# Antibody Fv variants against UPF0225 protein DZG00_07245

The surface this antibody covers has two parts: a loop region with a tryptophan among several aspartates, and strands with a phenylalanine among arginines. It belongs to UPF0225 protein DZG00_07245, from Actinomycetes. Nothing here is measured experimentally; all structures and binding effects are computed predictions.

Target sequence: MTRLTPAAPWSTPDDDAWCPCTSGDPYGACCGPLHRGDARAPTAERLMRSRFAAYSRGDAAYLARSWHPSTRPEEIELDASVRWFRLTIHRTSLGGLDDATGVVDFEAAFRQGGERGSQREASRFVRHAGSWTYLDAL

Starting Fv: VH: QVQLVQSGAEVKKPGASVKVSCKAFGYTFTDHYIHWVRQAPGQGLEWVGWINTKSGVTNYAQKFQGRVTMTRDTSISTAYMELSRLRSDDTAVYYCARGYKGSVAFDIWGQGTMVTVSS VL: DIQMTQSPSSVSASVGDRVTIACRASESVGVFFNWYQQRPGKAPQLLIYAIDMLQSGVPSRFSGSGSGTDFTLTINSLQPEDFATYYCQQALKTSVTFGGGTKLEIK

Predicted structure:
């Protein structure tokens, strides 16, 4: 039986790099603490940004632990050929500091094989054990 | 209608200081960083630093550490760059630019402020 | 700091020509790479962001390409207003750096 090693991220940004979530803040002042486990996302929107950055970085472990257990896939497969370059948050419904649920309507832009594309999705977020988690797409 | 408007040209002697202002119009000032970029006559663009307009946190190019101070006044949507102990090679046009939140690109630039340092 | 090296430093071309300008980063910047145009006596203007995304109002004769460390700006069918200086910029690190510029002159 081969020992399974958790997949490492493709990249680990310096804290003084611009955050891959495209918020316009440095990684160390944005998603970095969330990815390291030094802080929790205070809102559904912040969790969504941290998950977008995790997709950009190939951080399957972070995606798994920020996923609600009832909907989390057994294995998270990330496609290194997909290069995410912009996240636009169009609106949110609930998902604030005092809310138990939230919806984030976003658009994620990418390149793959020389082609440009985007994904528009409204994602549901719920608190699990006090932390925001991704539930599913609407 | 989104724009950045800078203060007027300055003539200074070596050893003096200059403070350039940059007033933002047509957008929420605290949503975007302000960067400062200078250009000596006939030369390329040189990044000086940025300020997070919401928090006031700054980051300066190493060349300017200890001589530049960036501040802002959110009540009037204005950023400032002060450069001290001026010398003749500080003669340049100083631009402010908005670091656009979603792409981290400079999508809006001020008109530039010529600072001339001569004895 | 990430060094950005542009080539050539200048190029002479005629209206209608196709011109290619190169920029190389000292380390990978991924998609966090922008181009600016500066006409004589004017402030720079954002031309292309995220390697190949044209800023609003930029004509389709401009295109960007590249990946990792090697990037190219292409101008098809040059127009009189395209004679300017072009700068690349990395947007990966918060300590921003620009290329040295490429001056495009009328022949």
């Amino acid at each position: 039986m081969t020992r399974l090693t958790p997949a490492a991220p493709w990249s680990t940004p310096d804290d003084d790099a611009w955050c891959p979530c495209t918020s316009g803040d440095p990684y160390g002042a944005c998603c970095g603490p969330l990815h390291r486990g030094d802080a929790r996302a205070p809102t559904a929107e912040r969790l969504m940004r941290s998950r977008f950055a995790a997709y950009s970085r190939g951080d399957a472990a972070y995606l798994a632990r920020s996923w609600h257990p009832s909907t989390r896939p057994e294995e998270i497969e990330l496609d290194a050929s997909v290069r995410w370059f912009r996240l636009t948050i169009h609106r949110t419904s609930l998902g604030g500091l005092d809310d138990a649920t939230g919806v984030v309507d976003f658009e994620a832009a990418f390149r793959q094989g020389g082609e440009r594309g985007s994904q528009r999705e409204a994602s549901r977020f719920v608190r699990h054990a006090g932390s925001w988690t991704y539930l599913d797409a609407l | 209608q989104v724009q950045l408007v800078q203060s007027g040209a300055e003539v200074k002697k070596p050893g003096a200081s200059v403070k350039v202002s940059c007033k933002a119009f047509g957008y929420t000032f605290t949503d975007h960083y302000i960067h400062w970029v200078r250009q000596a006559p006939g030369q390329g663009l040189e990044w000086v630093g940025w300020i997070n307009t919401k928090s006031g946190v700054t980051n300066y190019a190493q060349k300017f550490q200890g001589r530049v101070t960036m501040t802002r006044d959110t009540s009037i949507s204005t950023a400032y760059m002060e450069l001290s102990r001026l010398r003749s090679d500080d003669t340049a046009v100083y631009y402010c630019a908005r670091g656009y939140k979603g792409s981290v690109a400079f999508d809006i630039w001020g008109q530039g402020t010529m600072v001339t340092v001569s004895s | 700091d990430i060094q950005m090296t542009q080539s050539p430093s200048s190029v002479s071309a005629s209206v209608g020509d196709r011109v290619t300008i190169a920029c190389r980063a000292s380390e990978s910047v991924g998609v966090f790479f922008n181009w600016y145009q500066q006409r004589p006596g004017k402030a720079p203007q954002l031309l292309i962001y995220a390697i190949d995304m044209l800023q609003s109002g930029v004509p389709s004769r401009f295109s960007g390409s590249g990946s990792g460390t090697d990037f190219t700006l292409t101008i098809n069918s040059l127009q009189p207003e395209d004679f300017a200086t072009y700068y690349c910029q990395q947007a990966l690190k918060t300590s921003v750096t620009f290329g040295g510029g490429t001056k495009l002159e009328i022949k």

Numbering is sequential along each chain. At the start, heavy-chain Y33, H35, W50 and V104 surround target W18, while light-chain residues 92 to 94 hydrogen-bond to the same loop. Light-chain V31, A50 and M53 cover target F85, and light-chain D52 forms a salt bridge with target R111. Each mutant is compared with its parent, the best design so far.

## 1. Heavy-chain Y33→V and light-chain L92→I

Summary for Y33→V with L92→I: a predicted setback. In the parent, heavy-chain Y33 lies against target W18 and P26 and hydrogen-bonds to D25, while light-chain L92 pairs its backbone with that of W18. Valine lacks tyrosine's ring and hydroxyl, a plausible cost, but the mutant cannot be placed reliably enough to check. The parent stays.

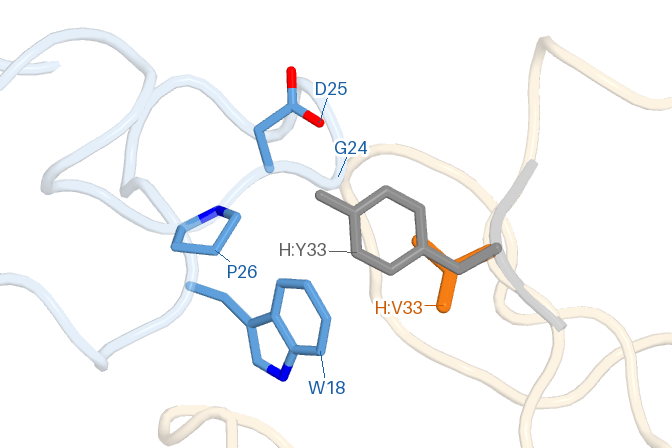
Heavy-chain Y33→V is overlaid on the parent's pose, with the old side chain gray, the new one orange, and target W18, G24, D25 and P26 blue. Throughout, dashed lines are the polar contacts of just the one model drawn; the text goes by what most predictions agree on, which may be fewer bonds.

## 2. Heavy-chain V104→L and light-chain M53→I

Here V104→L and M53→I are examined, and predicted binding is enhanced. Heavy-chain 104 still touches target W18, and light-chain 53 still rests on target F85 and R116. The light-chain A50 backbone gains a hydrogen bond to target R111.

Meanwhile, light-chain Y49 and D52 lose their respective hydrogen bonds to target R86 and R116, and heavy-chain Y33 leaves target P26. The new hydrophobic shapes may fit better, though this mixed exchange does not clearly explain the gain. Both mutations carry forward.

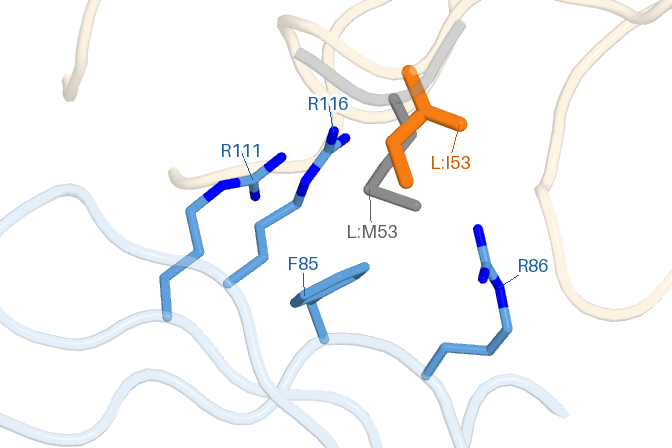
Light-chain M53→I is shown with target F85, R86, R111 and R116.

## 3. Light-chain Y49→F and L92→I

Once Y49→F and L92→I are introduced, the antibody is predicted to bind more weakly. Light-chain framework position 49 only grazes target R86 with either ring, and light-chain I92 keeps the backbone bond to target W18. The bond from light-chain A50 to target R111 disappears, so the cost may be indirect. Neither mutation is kept.

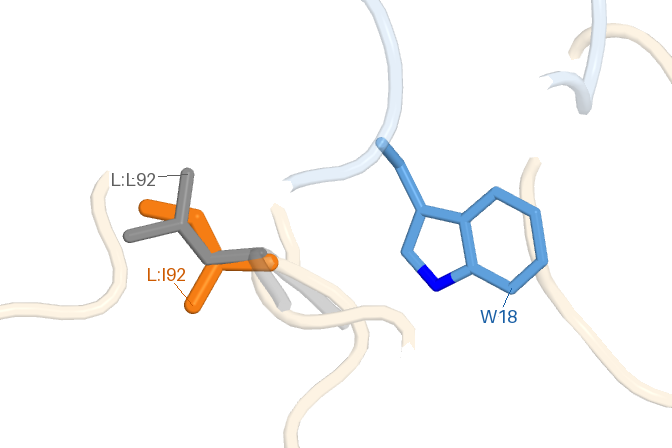
Light-chain L92→I is shown beside target W18.

## 4. Light-chain A91→G and T94→F

What A91→G with T94→F does to predicted binding is reduce it sharply. In the parent, light-chain A91 only brushes target W18, but T94 hydrogen-bonds to the target D16 backbone and nestles among D16, A17, W18 and P26. Phenylalanine probably crowds that site, and glycine may loosen CDR-L3. No dependable pose emerges, and the parent stands.

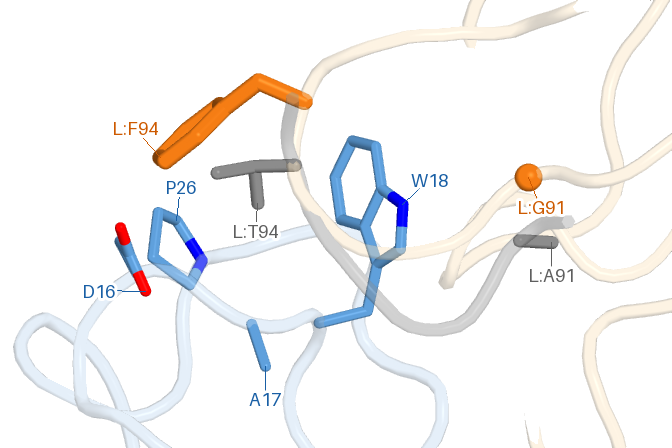
Light-chain T94→F and A91→G are shown with target D16, A17, W18 and P26.

## 5. Light-chain I53→P and L92→Y

Our model estimates that I53→P with L92→Y diminishes binding. Light-chain P53 still meets target F85 and R116, while Y92 keeps the backbone bond to target W18 and adds contact with A17. Light-chain Y49 regains its bond to target R86, and light-chain D52 settles against target R111.

Despite these additions, the bond from light-chain A50 to target R111 is lost, as in mutant 3, hinting that it matters. Both mutations are dropped.

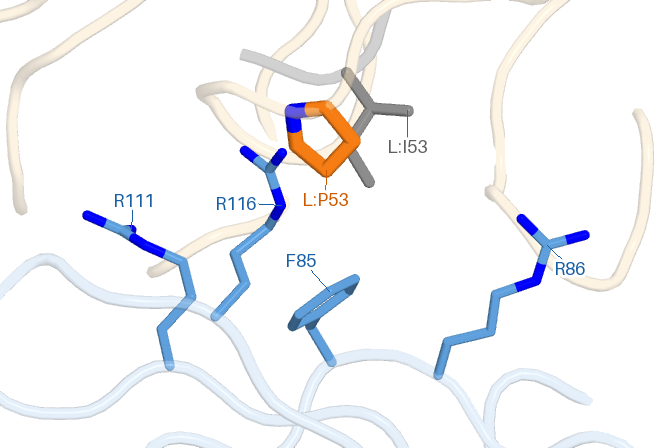
Light-chain I53→P is shown with target F85, R86, R111 and R116.

## 6. Heavy-chain W50→I and K101→Y

Summary for W50→I with K101→Y: a large predicted setback. The parent's heavy-chain W50 covers target W18 and P26, and its K101 touches target S23. Isoleucine probably cannot replace the broad indole surface, although the mutant's placement is uncertain and the tyrosine may also contribute. The parent is retained.

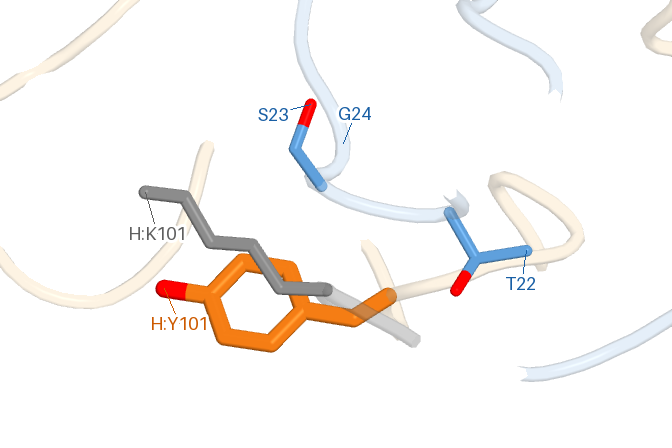
Heavy-chain K101→Y is overlaid on the parent's pose near target T22, S23 and G24.

## 7. Heavy-chain W50→V and G102→S

Here W50→V and G102→S are examined, and computed binding is greatly diminished. No trustworthy complex results. The heavy-chain ring against target W18 and P26 is again removed, suggesting a cause shared with mutant 6. Heavy-chain G102 only skims target T22 and R86 in the parent, but serine could restrict the shape of CDR-H3. Neither mutation carries forward.

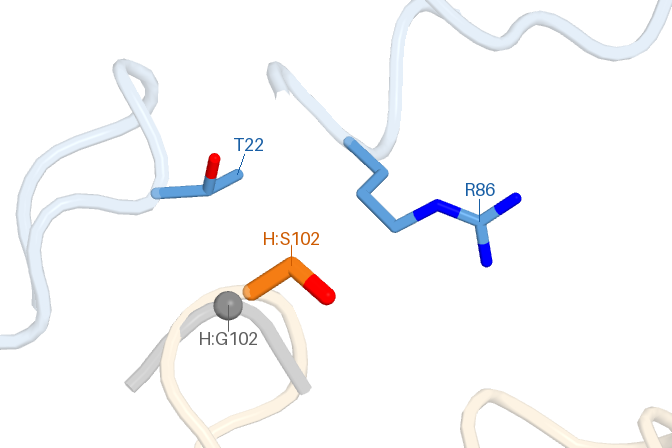
Heavy-chain G102→S is shown with target T22 and R86.

## 8. Heavy-chain L104→I and light-chain T94→E

With L104→I and T94→E introduced, the Fv becomes a much weaker predicted binder. Its pose is unresolved. Glutamate at light-chain 94 would remove threonine's hydroxyl and bring negative charge near target D16. At heavy-chain 104, branching closer to the backbone could disturb leucine's contact with target W18. The parent stays.

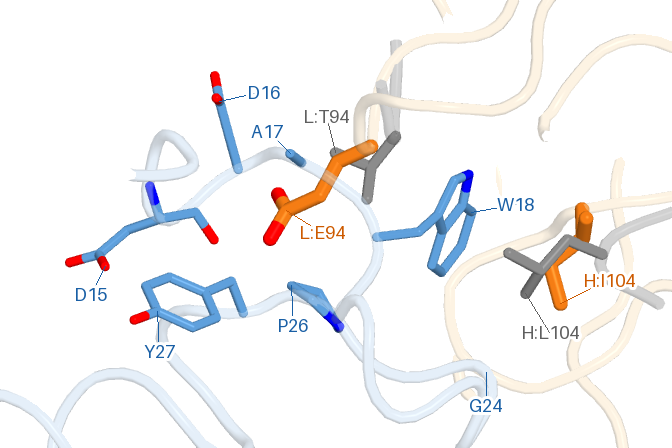
Light-chain T94→E and heavy-chain L104→I are overlaid on the parent's pose near target D16, A17, W18 and P26.

## 9. Light-chain Y49→Q and K93→H

Relative to the parent, Y49→Q with K93→H greatly reduces predicted binding. The parent's light-chain K93 forms a salt bridge with target D14, touches A17 and bonds through its backbone to W18. Shorter, mostly neutral histidine is unlikely to preserve the bridge. Light-chain Y49 has little contact with target R86 but may support neighboring loops. Without a reliable pose, both explanations remain tentative. Neither mutation is kept.

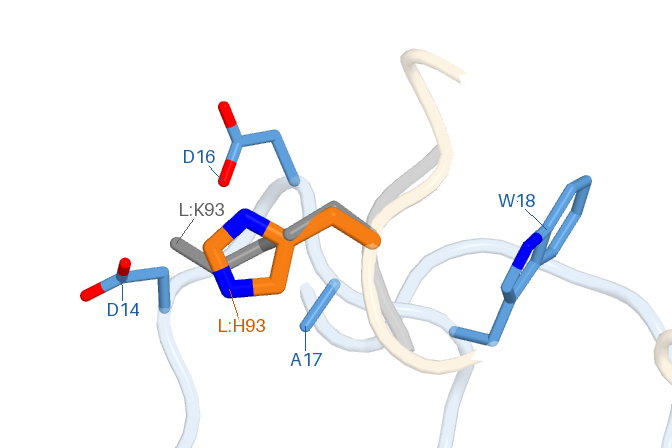
Light-chain K93→H is shown with target D14, D16, A17 and W18.

## 10. Heavy-chain K101→Q and light-chain K93→F

Our model estimates that K101→Q with K93→F strongly diminishes binding. Again no convincing pose emerges, and again light-chain 93 loses the charge that pairs with target D14. That repetition suggests the salt bridge is valuable, though replacing heavy-chain K101 beside target S23 could also hurt. The parent stands.

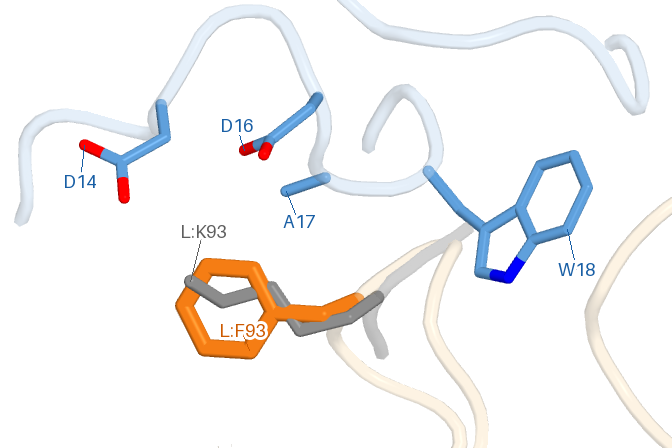
Light-chain K93→F is shown with target D14, D16, A17 and W18.

## 11. Light-chain I51→P and L92→G

Summary for I51→P with L92→G: a major predicted setback. In the parent, light-chain I51 scarcely reaches target R111, and light-chain L92 holds target W18 through its backbone. Proline restricts a backbone and glycine frees it, so either could distort its loop. The mutant has no reliable placement and is set aside.

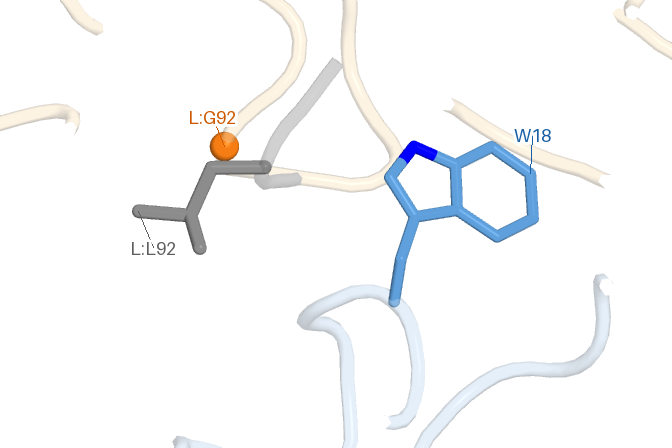
Light-chain L92→G is shown beside target W18.

## 12. Light-chain V31→D and F32→Y

Here V31→D and F32→Y are examined, and predicted binding is greatly enhanced. Light-chain D31 preserves valine's contact with target F85 and adds salt bridges to R83 and R111. Light-chain 32, previously just brushing target F85, now also grazes P20 and W84. Placing a carboxylate by the arginines is the likeliest explanation, although neither mutation is tested alone. Both carry forward.

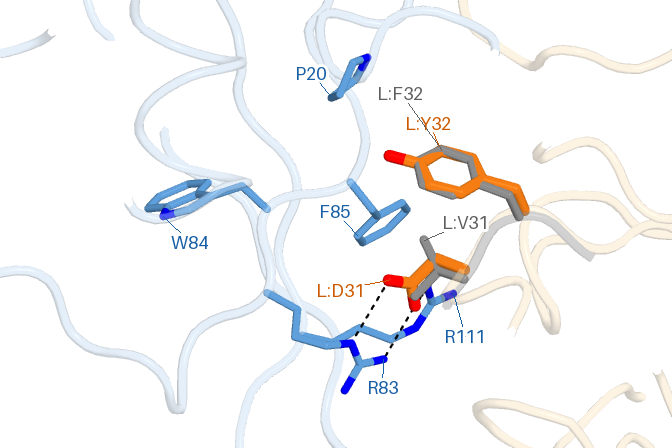
Light-chain V31→D and F32→Y are shown with target P20, R83, W84, F85 and R111.

## 13. Heavy-chain G99→F and light-chain F33→L

Once G99→F and F33→L are introduced, the antibody is expected to bind more tightly. Heavy-chain 99, previously without lasting contact, now sets a ring against target W18. Heavy-chain L104 shifts from W18 to target T22, heavy-chain Y33 regains target P26, and heavy-chain K101 leaves target G24.

Light-chain 33 makes no persistent target contact in either form, but its neighbor Y32 gains a hydrogen bond to the target F85 backbone. That bond and the added aromatic packing may both help. This mutant becomes the parent.

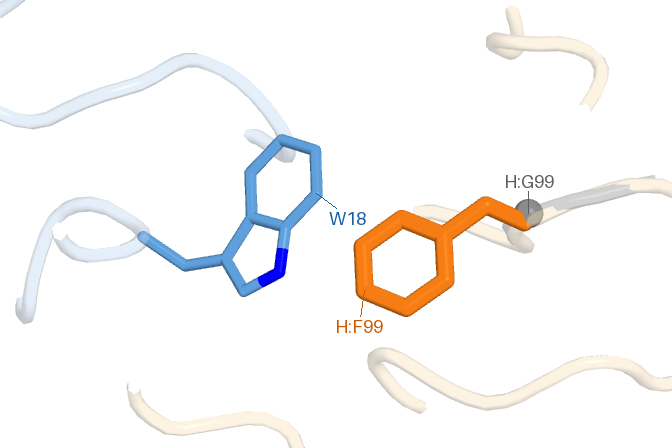
Heavy-chain G99→F is shown beside target W18.

## 14. Light-chain Y49→R and I53→K

What Y49→R with I53→K does to modelled binding is reduce it severely. Light-chain R49 puts positive charge close to target R86, which tyrosine only grazed. Light-chain K53 gives up isoleucine's packing against target F85 and hardly reaches R116. Light-chain Y32 loses its bond to target F85, though light-chain D52 recovers its backbone bond to target R116. Repulsion and lost packing probably combine. The parent is retained.

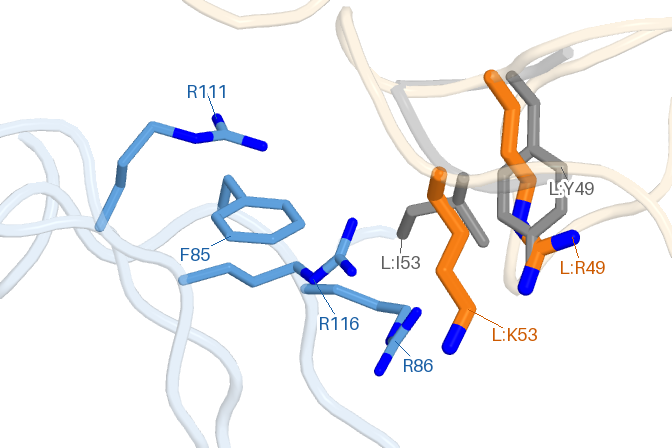
Light-chain I53→K and Y49→R are shown with target F85, R86, R111 and R116.

## What the target wants from a binder

Mutant 13 is the best design overall, with a confidently modelled interface and far better predicted binding than the start. It carries heavy-chain G99→F and V104→L, and light-chain V31→D, F32→Y, F33→L and M53→I.

Final Fv: VH: QVQLVQSGAEVKKPGASVKVSCKAFGYTFTDHYIHWVRQAPGQGLEWVGWINTKSGVTNYAQKFQGRVTMTRDTSISTAYMELSRLRSDDTAVYYCARFYKGSLAFDIWGQGTMVTVSS VL: DIQMTQSPSSVSASVGDRVTIACRASESVGDYLNWYQQRPGKAPQLLIYAIDILQSGVPSRFSGSGSGTDFTLTINSLQPEDFATYYCQQALKTSVTFGGGTKLEIK

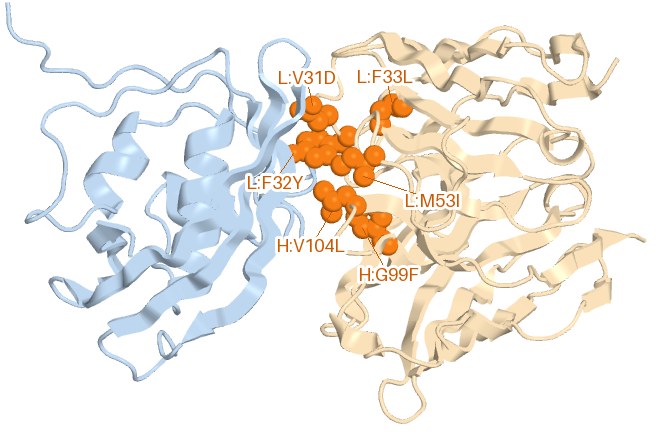
The whole final complex shows the target in pale blue, the binder in pale orange, and side chains that differ from the start as orange spheres.

Because every mutant pairs mutations, preferences at single positions are inferences. Around target W18, the predictions favor aromatic side chains at heavy-chain 33, 50 and 99, with leucine at 104 beside target T22. Along the acidic loop they favor keeping light-chain L92, a positive K93 facing target D14, and a small, hydrogen-bonding T94 against target D16.

On the arginine-rich strands, they favor acidic light-chain D31 alongside D52, with hydrogen-bonding Y32 and hydrophobic I53 at target F85. They disfavor positive charge at light-chain 49 and 53, bulky or acidic residues at light-chain 94, smaller aliphatic replacements for heavy-chain W50, and new prolines or glycines in the light-chain contact loops.